# Reading a nanobody interface on a luciferase-like domain, one mutant at a time

## The surface being covered

The binder sits on a mostly greasy patch of the target, where two helices lie beside a strand and the very end of the chain. The target is a luciferase-like domain-containing protein from Nonomuraea, and the binder is a nanobody, a single antibody domain that makes most of its contacts through three loops, CDR1, CDR2 and CDR3.

Target sequence: MLQLAAERACGAHPLGMPVKHTHRARSLLGPQALLAVTQLVVLDSSRARAAELARAYAAAALPNRLALLRDLGFDDATSLSDRPVDALVATGGPEDIARRVELHLDAGADHVSLHVLTATPDEPPLRQWHELAAQLL

Starting binder sequence: EVQLVESGGGLVQAGESLRLSCAASGSTSYYLMMGWYRQPPGKQREGVAAIIFGIPPIYAESVKGRFAISKANAKNTVYLQMNSLRPEDTAVYYCKVLRGGEYYWGQGTQVTVSS

Co-folded model of the target and the binder:
Amino acid sequence: MLQLAAERACGAHPLGMPVKHTHRARSLLGPQALLAVTQLVVLDSSRARAAELARAYAAAALPNRLALLRDLGFDDATSLSDRPVDALVATGGPEDIARRVELHLDAGADHVSLHVLTATPDEPPLRQWHELAAQLL
Amino acid sequence: EVQLVESGGGLVQAGESLRLSCAASGSTSYYLMMGWYRQPPGKQREGVAAIIFGIPPIYAESVKGRFAISKANAKNTVYLQMNSLRPEDTAVYYCKVLRGGEYYWGQGTQVTVSS
């Protein structure tokens, strides 16, 4: 995927990949190709609910990402410990999310989009966005 | 480091309009949040308006319908259009941004609204 995009001078749009993957993607694409990443986030003030939701999504993503995560140095990915889960899903307050966005930019992303994970994925996450906005104002 | 420079403050009469600008220094226009806060005389600093990546602008209730925040992406600049100004809008207005997990503040610009 990334190698084909680099060969055609196209862009790449990784979804839910760690910052280490952004580093690798930029290296494989070269300096000119568009790299637009989507960071998965959980916007919940309860640390316990945020961790549970992040772990659930990491578990669902794991079958398709296990080899890649191990290659990136996440040898304990199948245990769903905090390290591989945090690498896939950002949680916390606005400062934590802004810090994660900066890490992707520093790793070579041209753009970073945020995808909010919720317990009800069929519904738009408007409440979660409004709660984030309230913390900032 | 991000440096913020506000401009556009001044003395105006009630009912008039004023437009504030905040230019952010640095190599990028990518900020999670850019916003305006104000400190009225003898009061605590309060939020006025903010632009957050991915959602429509948000406003304090006291300014909804009168103030509009906007951003010029190519210029690292956020604006506050203040219409129908009232004496209670008199304050020092501050620009604030969130970048890389850190908040940055401008030095402020005075807005004075006479009756």

Residues are numbered straight along each chain as shown, not by an antibody scheme. Both chains have an Arg99, so watch which one is meant.

On the target, one helix offers Pro94, Glu95, Ile97, Ala98, Arg99, Val101, Glu102 and Leu105. The other offers Trp129, Leu132, Ala133 and Leu136, with Leu137 just beyond it. The strand contributes Val112, Ser113 and Leu114. Most of this is hydrophobic, with a charged edge around Glu95 and Glu102.

In the starting design, the binder's Ile52 and Ile58 in CDR2 packed around the target's Ala133, while Ile55 met Trp129 and Phe53 met the strand. In CDR1, Leu32 touched Ala98 and Met33 touched Leu136. In CDR3, Leu98 packed against Pro94, Glu95 and Ala98, the binder's Arg99 formed a salt bridge with Glu102, and Tyr103 hydrogen-bonded to Glu95.

Both the complexes and the verdicts below were computed from models, not measured at the bench. Whether any of these designs really binds is unknown.

## Position 52, in the middle of CDR2

The first mutant combined I52V in CDR2 with Y103L in CDR3. Scoring the pair suggested poorer binding to the target, so the starting design stayed in place. Ile52 had packed on the target's Ala133 and Leu136, and Tyr103 had packed on Glu95 and Leu136 while hydrogen-bonding to Glu95. The mutant's own contacts could not be read reliably. Valine is smaller than isoleucine and leucine cannot hydrogen-bond through its side chain, so either edit may have cost something; the pair doesn't say which.

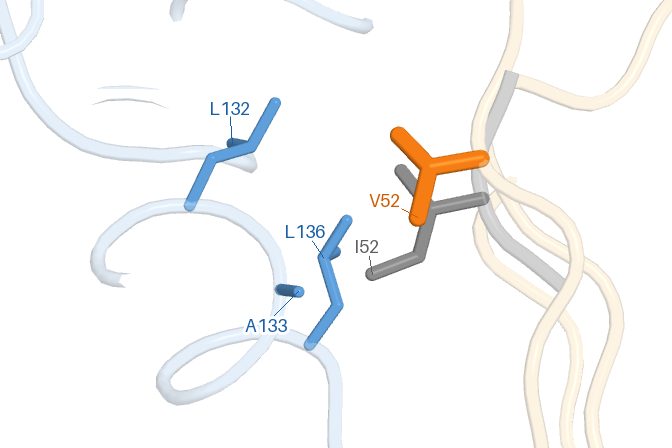
Close-up of I52V with the old side chain in gray, the new one in orange and the target's Leu132, Ala133 and Leu136 in blue. In every panel, a dashed line is a polar contact in that particular model; some don't hold up in repeat predictions, and the text doesn't count them.

The next mutant carried I52F and G54Q, both in CDR2. In summary, for I52F plus G54Q and predicted binding to the target, the direction was upward, and this became the best design so far. Phe52 reached Pro94, Ile97, Ala98, Leu132 and Leu136, a wider hydrophobic footprint than Ile52 had. Position 54, which had made no steady contact as glycine, now used its glutamine side chain to hydrogen-bond to the backbone of Val112. Tyr103 gave up its packing on Leu136. Both additions look favorable, but they arrived together and can't be ranked.

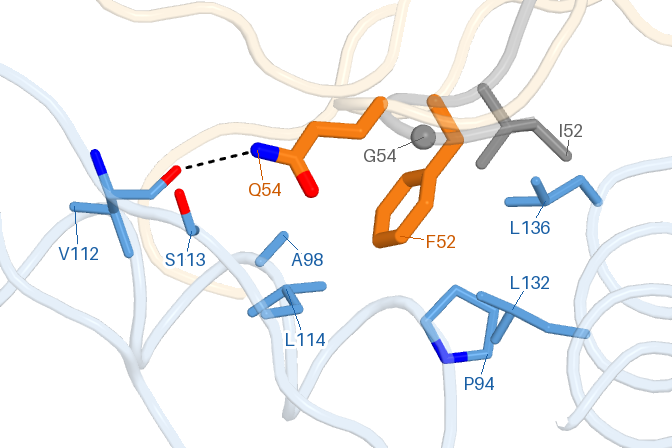
Close-up of I52F and G54Q with the target's Pro94, Ala98, Val112, Ser113, Leu114, Leu132 and Leu136 drawn.

F52D was then made alone. The interaction made by this variant was predicted to lose a great deal of strength against the best design so far, which was kept. Phe52 had been surrounded by Pro94, Ile97, Ala98, Leu132 and Leu136, none of which has a charged side chain. The likely reason is that a short, negatively charged aspartate is a poor replacement for an aromatic ring there. The model gave no trustworthy placement for Asp52.

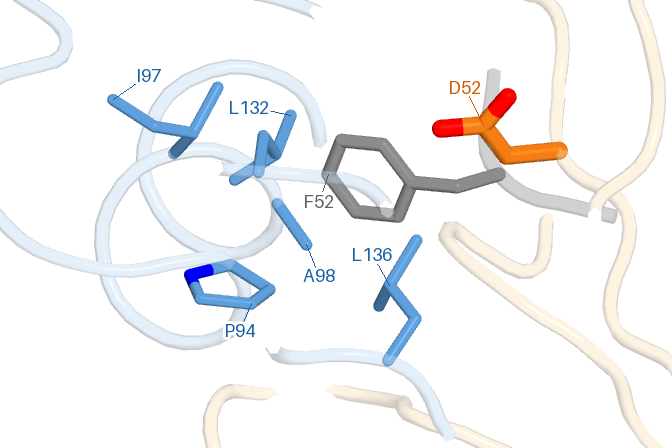
Close-up of F52D, laid onto the earlier design's pose, with the target's Pro94, Ile97, Ala98, Leu132 and Leu136 drawn.

Another mutant paired F52I with G101S in CDR3. If the binder took on both edits, its engagement with the target was predicted to be severely impaired, and the pair was dropped. Phe52 held the same five-residue hydrophobic patch, while Gly101 only grazed the target's Glu95 and Arg99. Isoleucine is still hydrophobic, so polarity at 52 can't be the explanation. Its smaller size or the serine could be involved, but the contacts don't separate them.

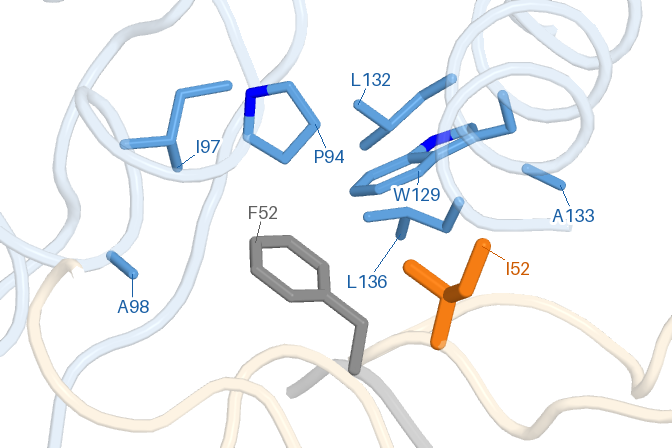
Close-up of F52I with the target's Pro94, Ile97, Ala98, Trp129, Leu132, Ala133 and Leu136 drawn.

A triple mutant followed: Y30F in CDR1, F52L in CDR2 and G100N in CDR3. Where these edits were made, the binder's predicted affinity slipped badly, and none was kept. Tyr30 had packed on the target's Leu105, Phe52 on its hydrophobic patch, and Gly100 had used its own backbone to hydrogen-bond to Glu102. One plausible cost is the loss of the aromatic ring at 52, although the changes at 30 and 100 could matter as much. No new contacts could be read with confidence.

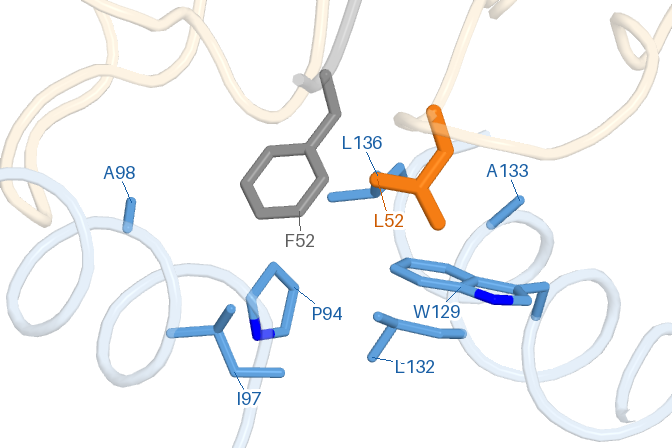
Close-up of F52L with the target's Pro94, Ile97, Ala98, Trp129, Leu132, Ala133 and Leu136 drawn.

## Around the helices: CDR1, CDR2 and CDR3

The following mutant carried T28L and L32M in CDR1 plus G101S in CDR3. With them in place, the binder was predicted to underperform the best design so far by a wide margin, so that design stood. Leu32 was packing on the target's Val101 and Leu105; Thr28 and Gly101 made only marginal contact, with Asp106 and with Glu95 and Arg99 respectively. Methionine is hydrophobic like leucine, so the old contacts offer no obvious reason for so large a drop.

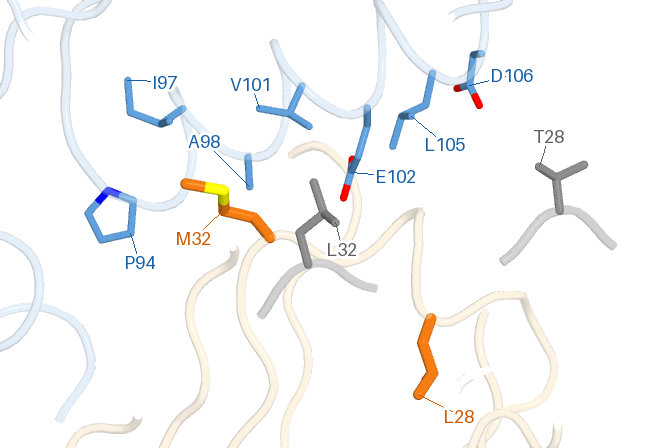
Close-up of L32M and T28L, laid onto the earlier design's pose, with the target's Pro94, Ile97, Ala98, Val101, Glu102, Leu105 and Asp106 drawn.

Next came I58Q in CDR2 with L98A in CDR3. Scoring this mutant suggested far poorer binding to the target, and it was set aside. Ile58 had packed on Ala133, Leu136 and Leu137, and Leu98 on Glu95 and Ala98. Glutamine brings a polar amide to a hydrophobic spot, and alanine leaves much less side chain to pack with. Either could plausibly hurt, and the prediction doesn't divide the blame.

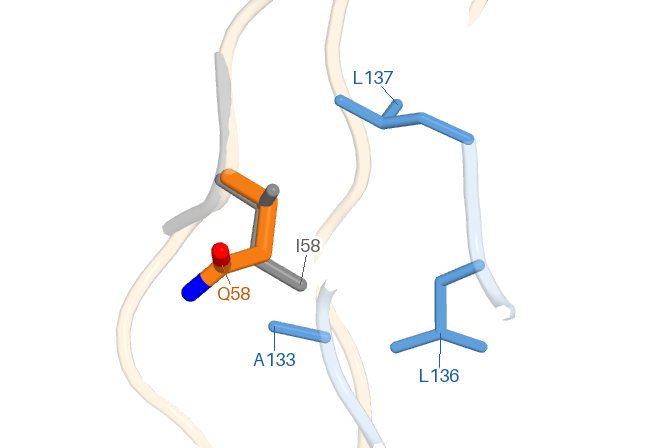
Close-up of I58Q, laid onto the earlier design's pose, with the target's Ala133, Leu136 and Leu137 drawn.

Q54L, Y59G and Y103H were tried together, two in CDR2 and one in CDR3. For these edits and predicted binding to the target, the direction was steeply downward, and the best design so far was unchanged. Gln54 had been hydrogen-bonding to the backbone of Val112, something a leucine side chain cannot do. Tyr59 had only brushed Leu137, and Tyr103 had both packed on and hydrogen-bonded to Glu95. The missing hydrogen bond at 54 is a reasonable suspect, not a proven one.

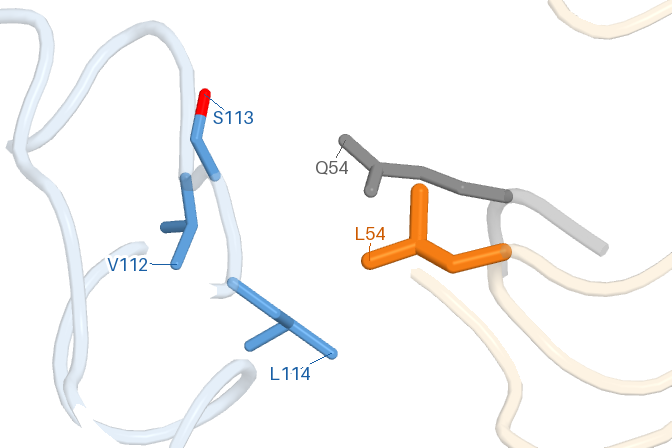
Close-up of Q54L with the target's Val112, Ser113 and Leu114 drawn.

F52R was another edit made alone. The interaction made by this variant was predicted to lose much of its strength against the best design so far, which was retained. Arginine is long and positively charged, whereas Phe52 had been packing on Pro94, Ile97, Ala98, Leu132 and Leu136. Since aspartate had also done badly here, the likely problem is charge itself, whatever its sign.

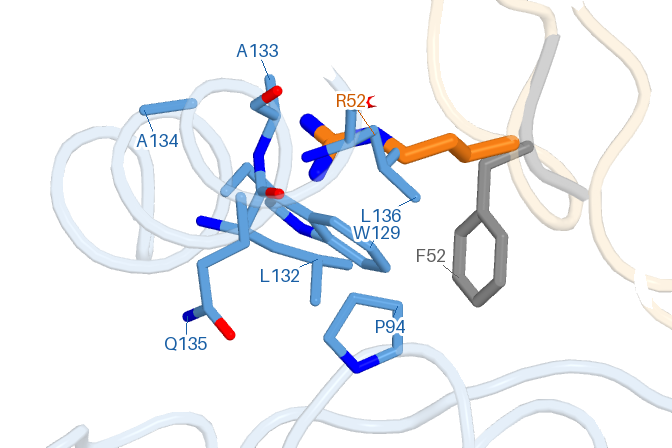
Close-up of F52R, laid onto the earlier design's pose, with the target's Pro94, Trp129, Leu132, Ala133, Ala134, Gln135 and Leu136 drawn.

The next mutant spread its edits over all three loops: L32I, I55N and L98H. If the binder took them on, its engagement with the target was predicted to be badly impaired, and they were not carried forward. Leu32 had packed on Val101 and Leu105, Ile55 on Trp129, and Leu98 on Glu95 and Ala98. Asparagine and histidine are both more polar than the residues they replaced, which may have weakened the packing. The share of each edit remains unknown.

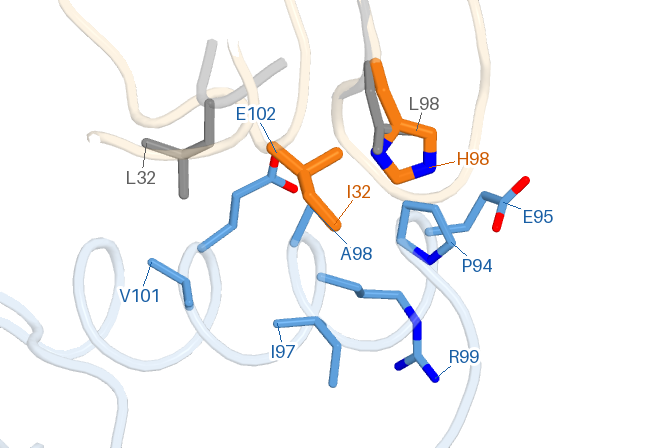
Close-up of L32I and L98H, laid onto the earlier design's pose, with the target's Pro94, Glu95, Ile97, Ala98, Arg99, Val101 and Glu102 drawn.

A CDR3 pair, L98F and Y103L, came next. Where both were made, the binder's predicted affinity was roughly preserved, so the best design so far kept its place. Phe98 held Glu95 and Ala98 and added the target's Arg99 and Glu102. Leu103 still packed on Glu95 but lost the hydrogen bond. Elsewhere, Tyr30 gained a hydrogen bond to Asp106, and Met33 gained packing on Pro94 and Glu95. Perhaps the gains and the loss roughly cancelled.

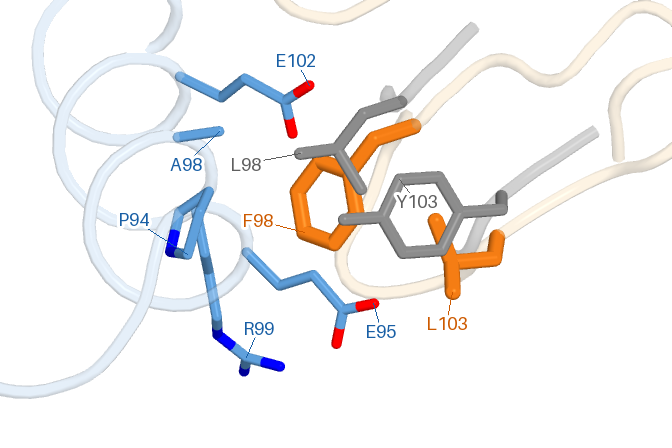
Close-up of L98F and Y103L with the target's Pro94, Glu95, Ala98, Arg99 and Glu102 drawn.

## Position 32 and its neighbors

One mutant combined L32F in CDR1, I58V in CDR2 and Y103H in CDR3. With these edits in place, the binder was predicted to outperform the best design so far, and it took over that role. Phe32 packed on Ile97, Ala98 and Leu132, where Leu32 had used Val101 and Leu105. Val58 kept Ala133 and Leu137 but let go of Leu136, and His103 kept both the packing and the hydrogen bond to Glu95. Phe52 exchanged Pro94 for Ala133, while Gln54 packed on Ser113 and now hydrogen-bonded to the backbone of Leu114. The aromatic ring at 32 may have helped, but the three edits were not separated.

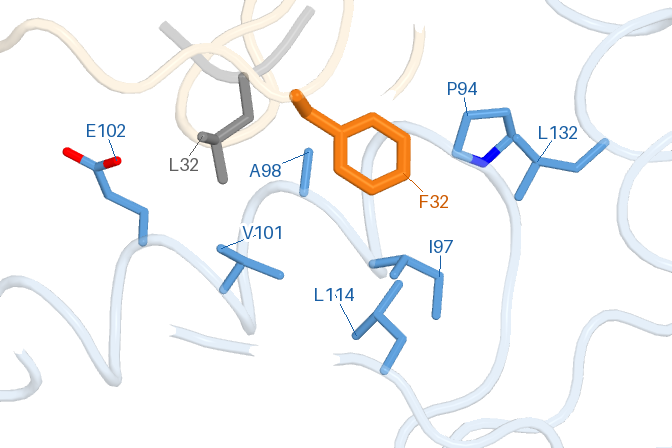
Close-up of L32F with the target's Pro94, Ile97, Ala98, Val101, Glu102, Leu114 and Leu132 drawn.

F32L was then tried with A50M in CDR2 and G100Y in CDR3. Scoring this mutant suggested far poorer binding to the target, and Phe32 stayed. That ring had been packing on Ile97, Ala98 and Leu132. Ala50 had barely met Leu137, and Gly100 had sat lightly against Ala98, Arg99 and Glu102 of the target. Losing the aromatic side chain could account for part of the drop, as could the much bulkier residues at 50 and 100.

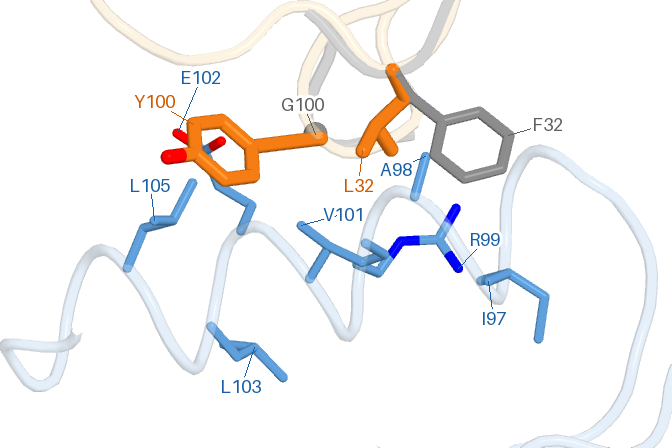
Close-up of F32L and G100Y, laid onto the earlier design's pose, with the target's Ile97, Ala98, Arg99, Val101, Glu102, Leu103 and Leu105 drawn.

Another triple mutant held F52V and I55V in CDR2 and L98Y in CDR3. For this set and predicted binding to the target, the direction was sharply downward, and all three were discarded. Phe52 had packed on Leu132, Ala133 and Leu136, Ile55 on Trp129, and Leu98 on Pro94, Glu95, Ala98 and Leu136. Both valines are smaller than what they replaced, so thinner hydrophobic packing is a fair guess. Tyrosine at 98 may also have contributed.

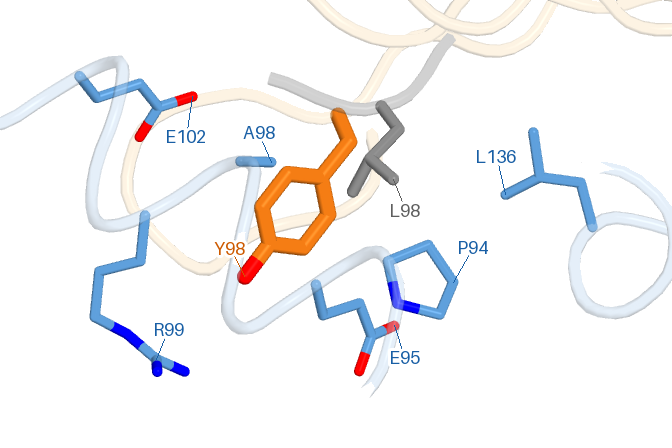
Close-up of L98Y with the target's Pro94, Glu95, Ala98, Arg99, Glu102 and Leu136 drawn.

Q54W, G100V and H103N made up the next mutant. The interaction made by this variant was predicted to lose a large part of its strength against the best design so far, which was kept. Gln54 had packed on Ser113 and Leu114 and hydrogen-bonded to the backbone of Leu114; His103 had packed on and hydrogen-bonded to Glu95. Tryptophan is far bulkier than glutamine and lacks its amide, which may have disrupted the contact with the strand. Gly100 had touched the target only lightly, and its role in the drop is unclear.

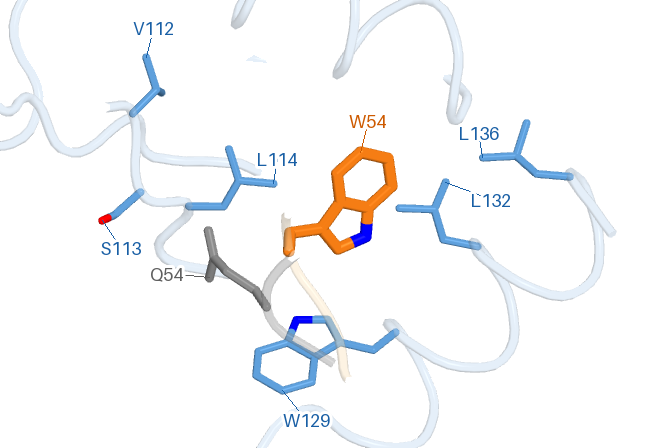
Close-up of Q54W with the target's Val112, Ser113, Leu114, Trp129, Leu132 and Leu136 drawn.

## The floor of CDR2 and CDR1: positions 52 and 33

F52I was now made by itself, on a binder that already had Phe32, Val58 and His103. If the binder took on this edit, its engagement with the target was predicted to be enhanced, and it became the best design so far. Ile52 packed on Ala133 and Leu136, without the contact to Leu132 that Phe52 had made. Fewer contacts don't explain a gain. One possibility is that, with Phe32 already on Leu132, a smaller hydrophobic side chain suited position 52 better.

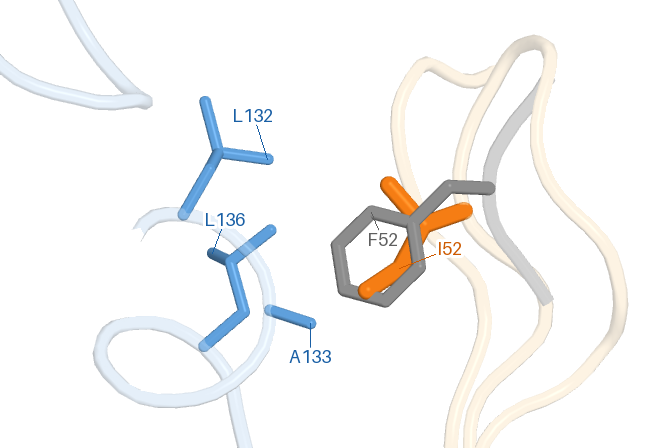
Close-up of F52I with the target's Leu132, Ala133 and Leu136 drawn.

A mutant with M33W in CDR1, I52M in CDR2 and G101D in CDR3 was built on that design. Where these edits were made, the binder's predicted affinity slipped heavily, and Ile52 was retained. Met33 had packed on Leu136, Ile52 on Ala133 and Leu136, and Gly101 had lightly touched Glu95, Ala98 and Arg99 of the target. Aspartate would place a negative charge near Glu95, a possible source of repulsion, though the bulky tryptophan is just as open to suspicion.

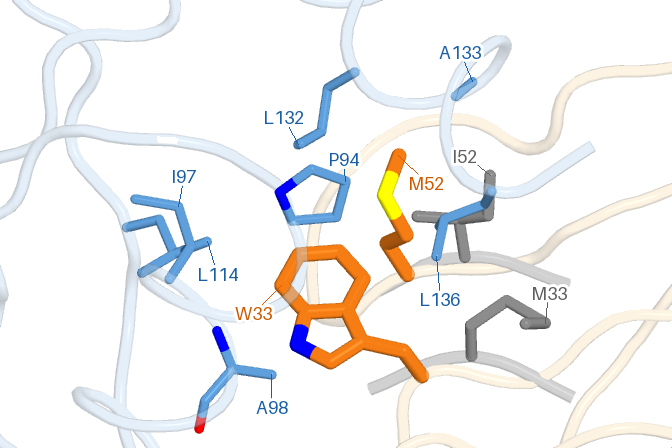
Close-up of I52M and M33W with the target's Pro94, Ile97, Ala98, Leu114, Leu132, Ala133 and Leu136 drawn.

## The complete interface

The overall best was therefore the design with F52I added to L32F, G54Q, I58V and Y103H. Position 52 had returned to its original isoleucine, leaving four net differences from the start. It was predicted to bind far better than the starting design.

Final binder sequence: EVQLVESGGGLVQAGESLRLSCAASGSTSYYFMMGWYRQPPGKQREGVAAIIFQIPPVYAESVKGRFAISKANAKNTVYLQMNSLRPEDTAVYYCKVLRGGEHYWGQGTQVTVSS

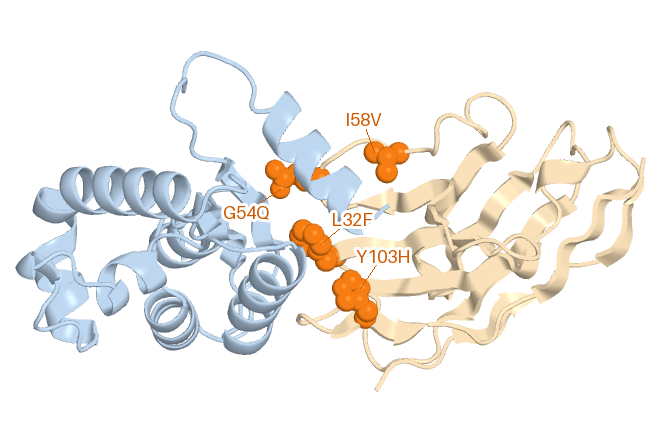
The whole final complex, with the target in pale blue, the binder in pale orange and the side chains that differ from the start as orange spheres.

## What this target wants from a binder

The predictions favor a hydrophobic core with a few well-placed polar contacts. At position 52, facing Ala133 and Leu136, they favor an uncharged, hydrophobic side chain. This is the best-supported lesson, because aspartate and arginine each failed alone. Isoleucine beat phenylalanine once Phe32 was present; valine, leucine and methionine did poorly, but only alongside other edits.

Position 32 appears to suit phenylalanine, packed on Ile97, Ala98, Leu114 and Leu132 in the final model. Position 58 accepts isoleucine or valine against Ala133 and Leu137, and glutamine is a doubtful choice. Ile55 against Trp129 and Met33 against Leu136 are best left alone, since every mutant that changed them fell sharply, always with other edits present.

Position 54 favors glutamine, whose side chain can hydrogen-bond to the strand's backbone; leucine and tryptophan both appeared in failing mutants. Position 103 favors a side chain that can hydrogen-bond to Glu95. Tyrosine and histidine both did so in favorable designs, while leucine held level at best. At 98, leucine is the safe choice and phenylalanine may be tolerated, while alanine, histidine and tyrosine carry more risk.

The binder's Arg99 was never varied, but its salt bridge with Glu102 is a sensible contact to keep. Gly100 and Gly101 also deserve caution: every mutant that replaced either one fell badly, though never through that edit alone. Above all, avoid putting charge into the hydrophobic center, and retest position 52 whenever its neighbors change.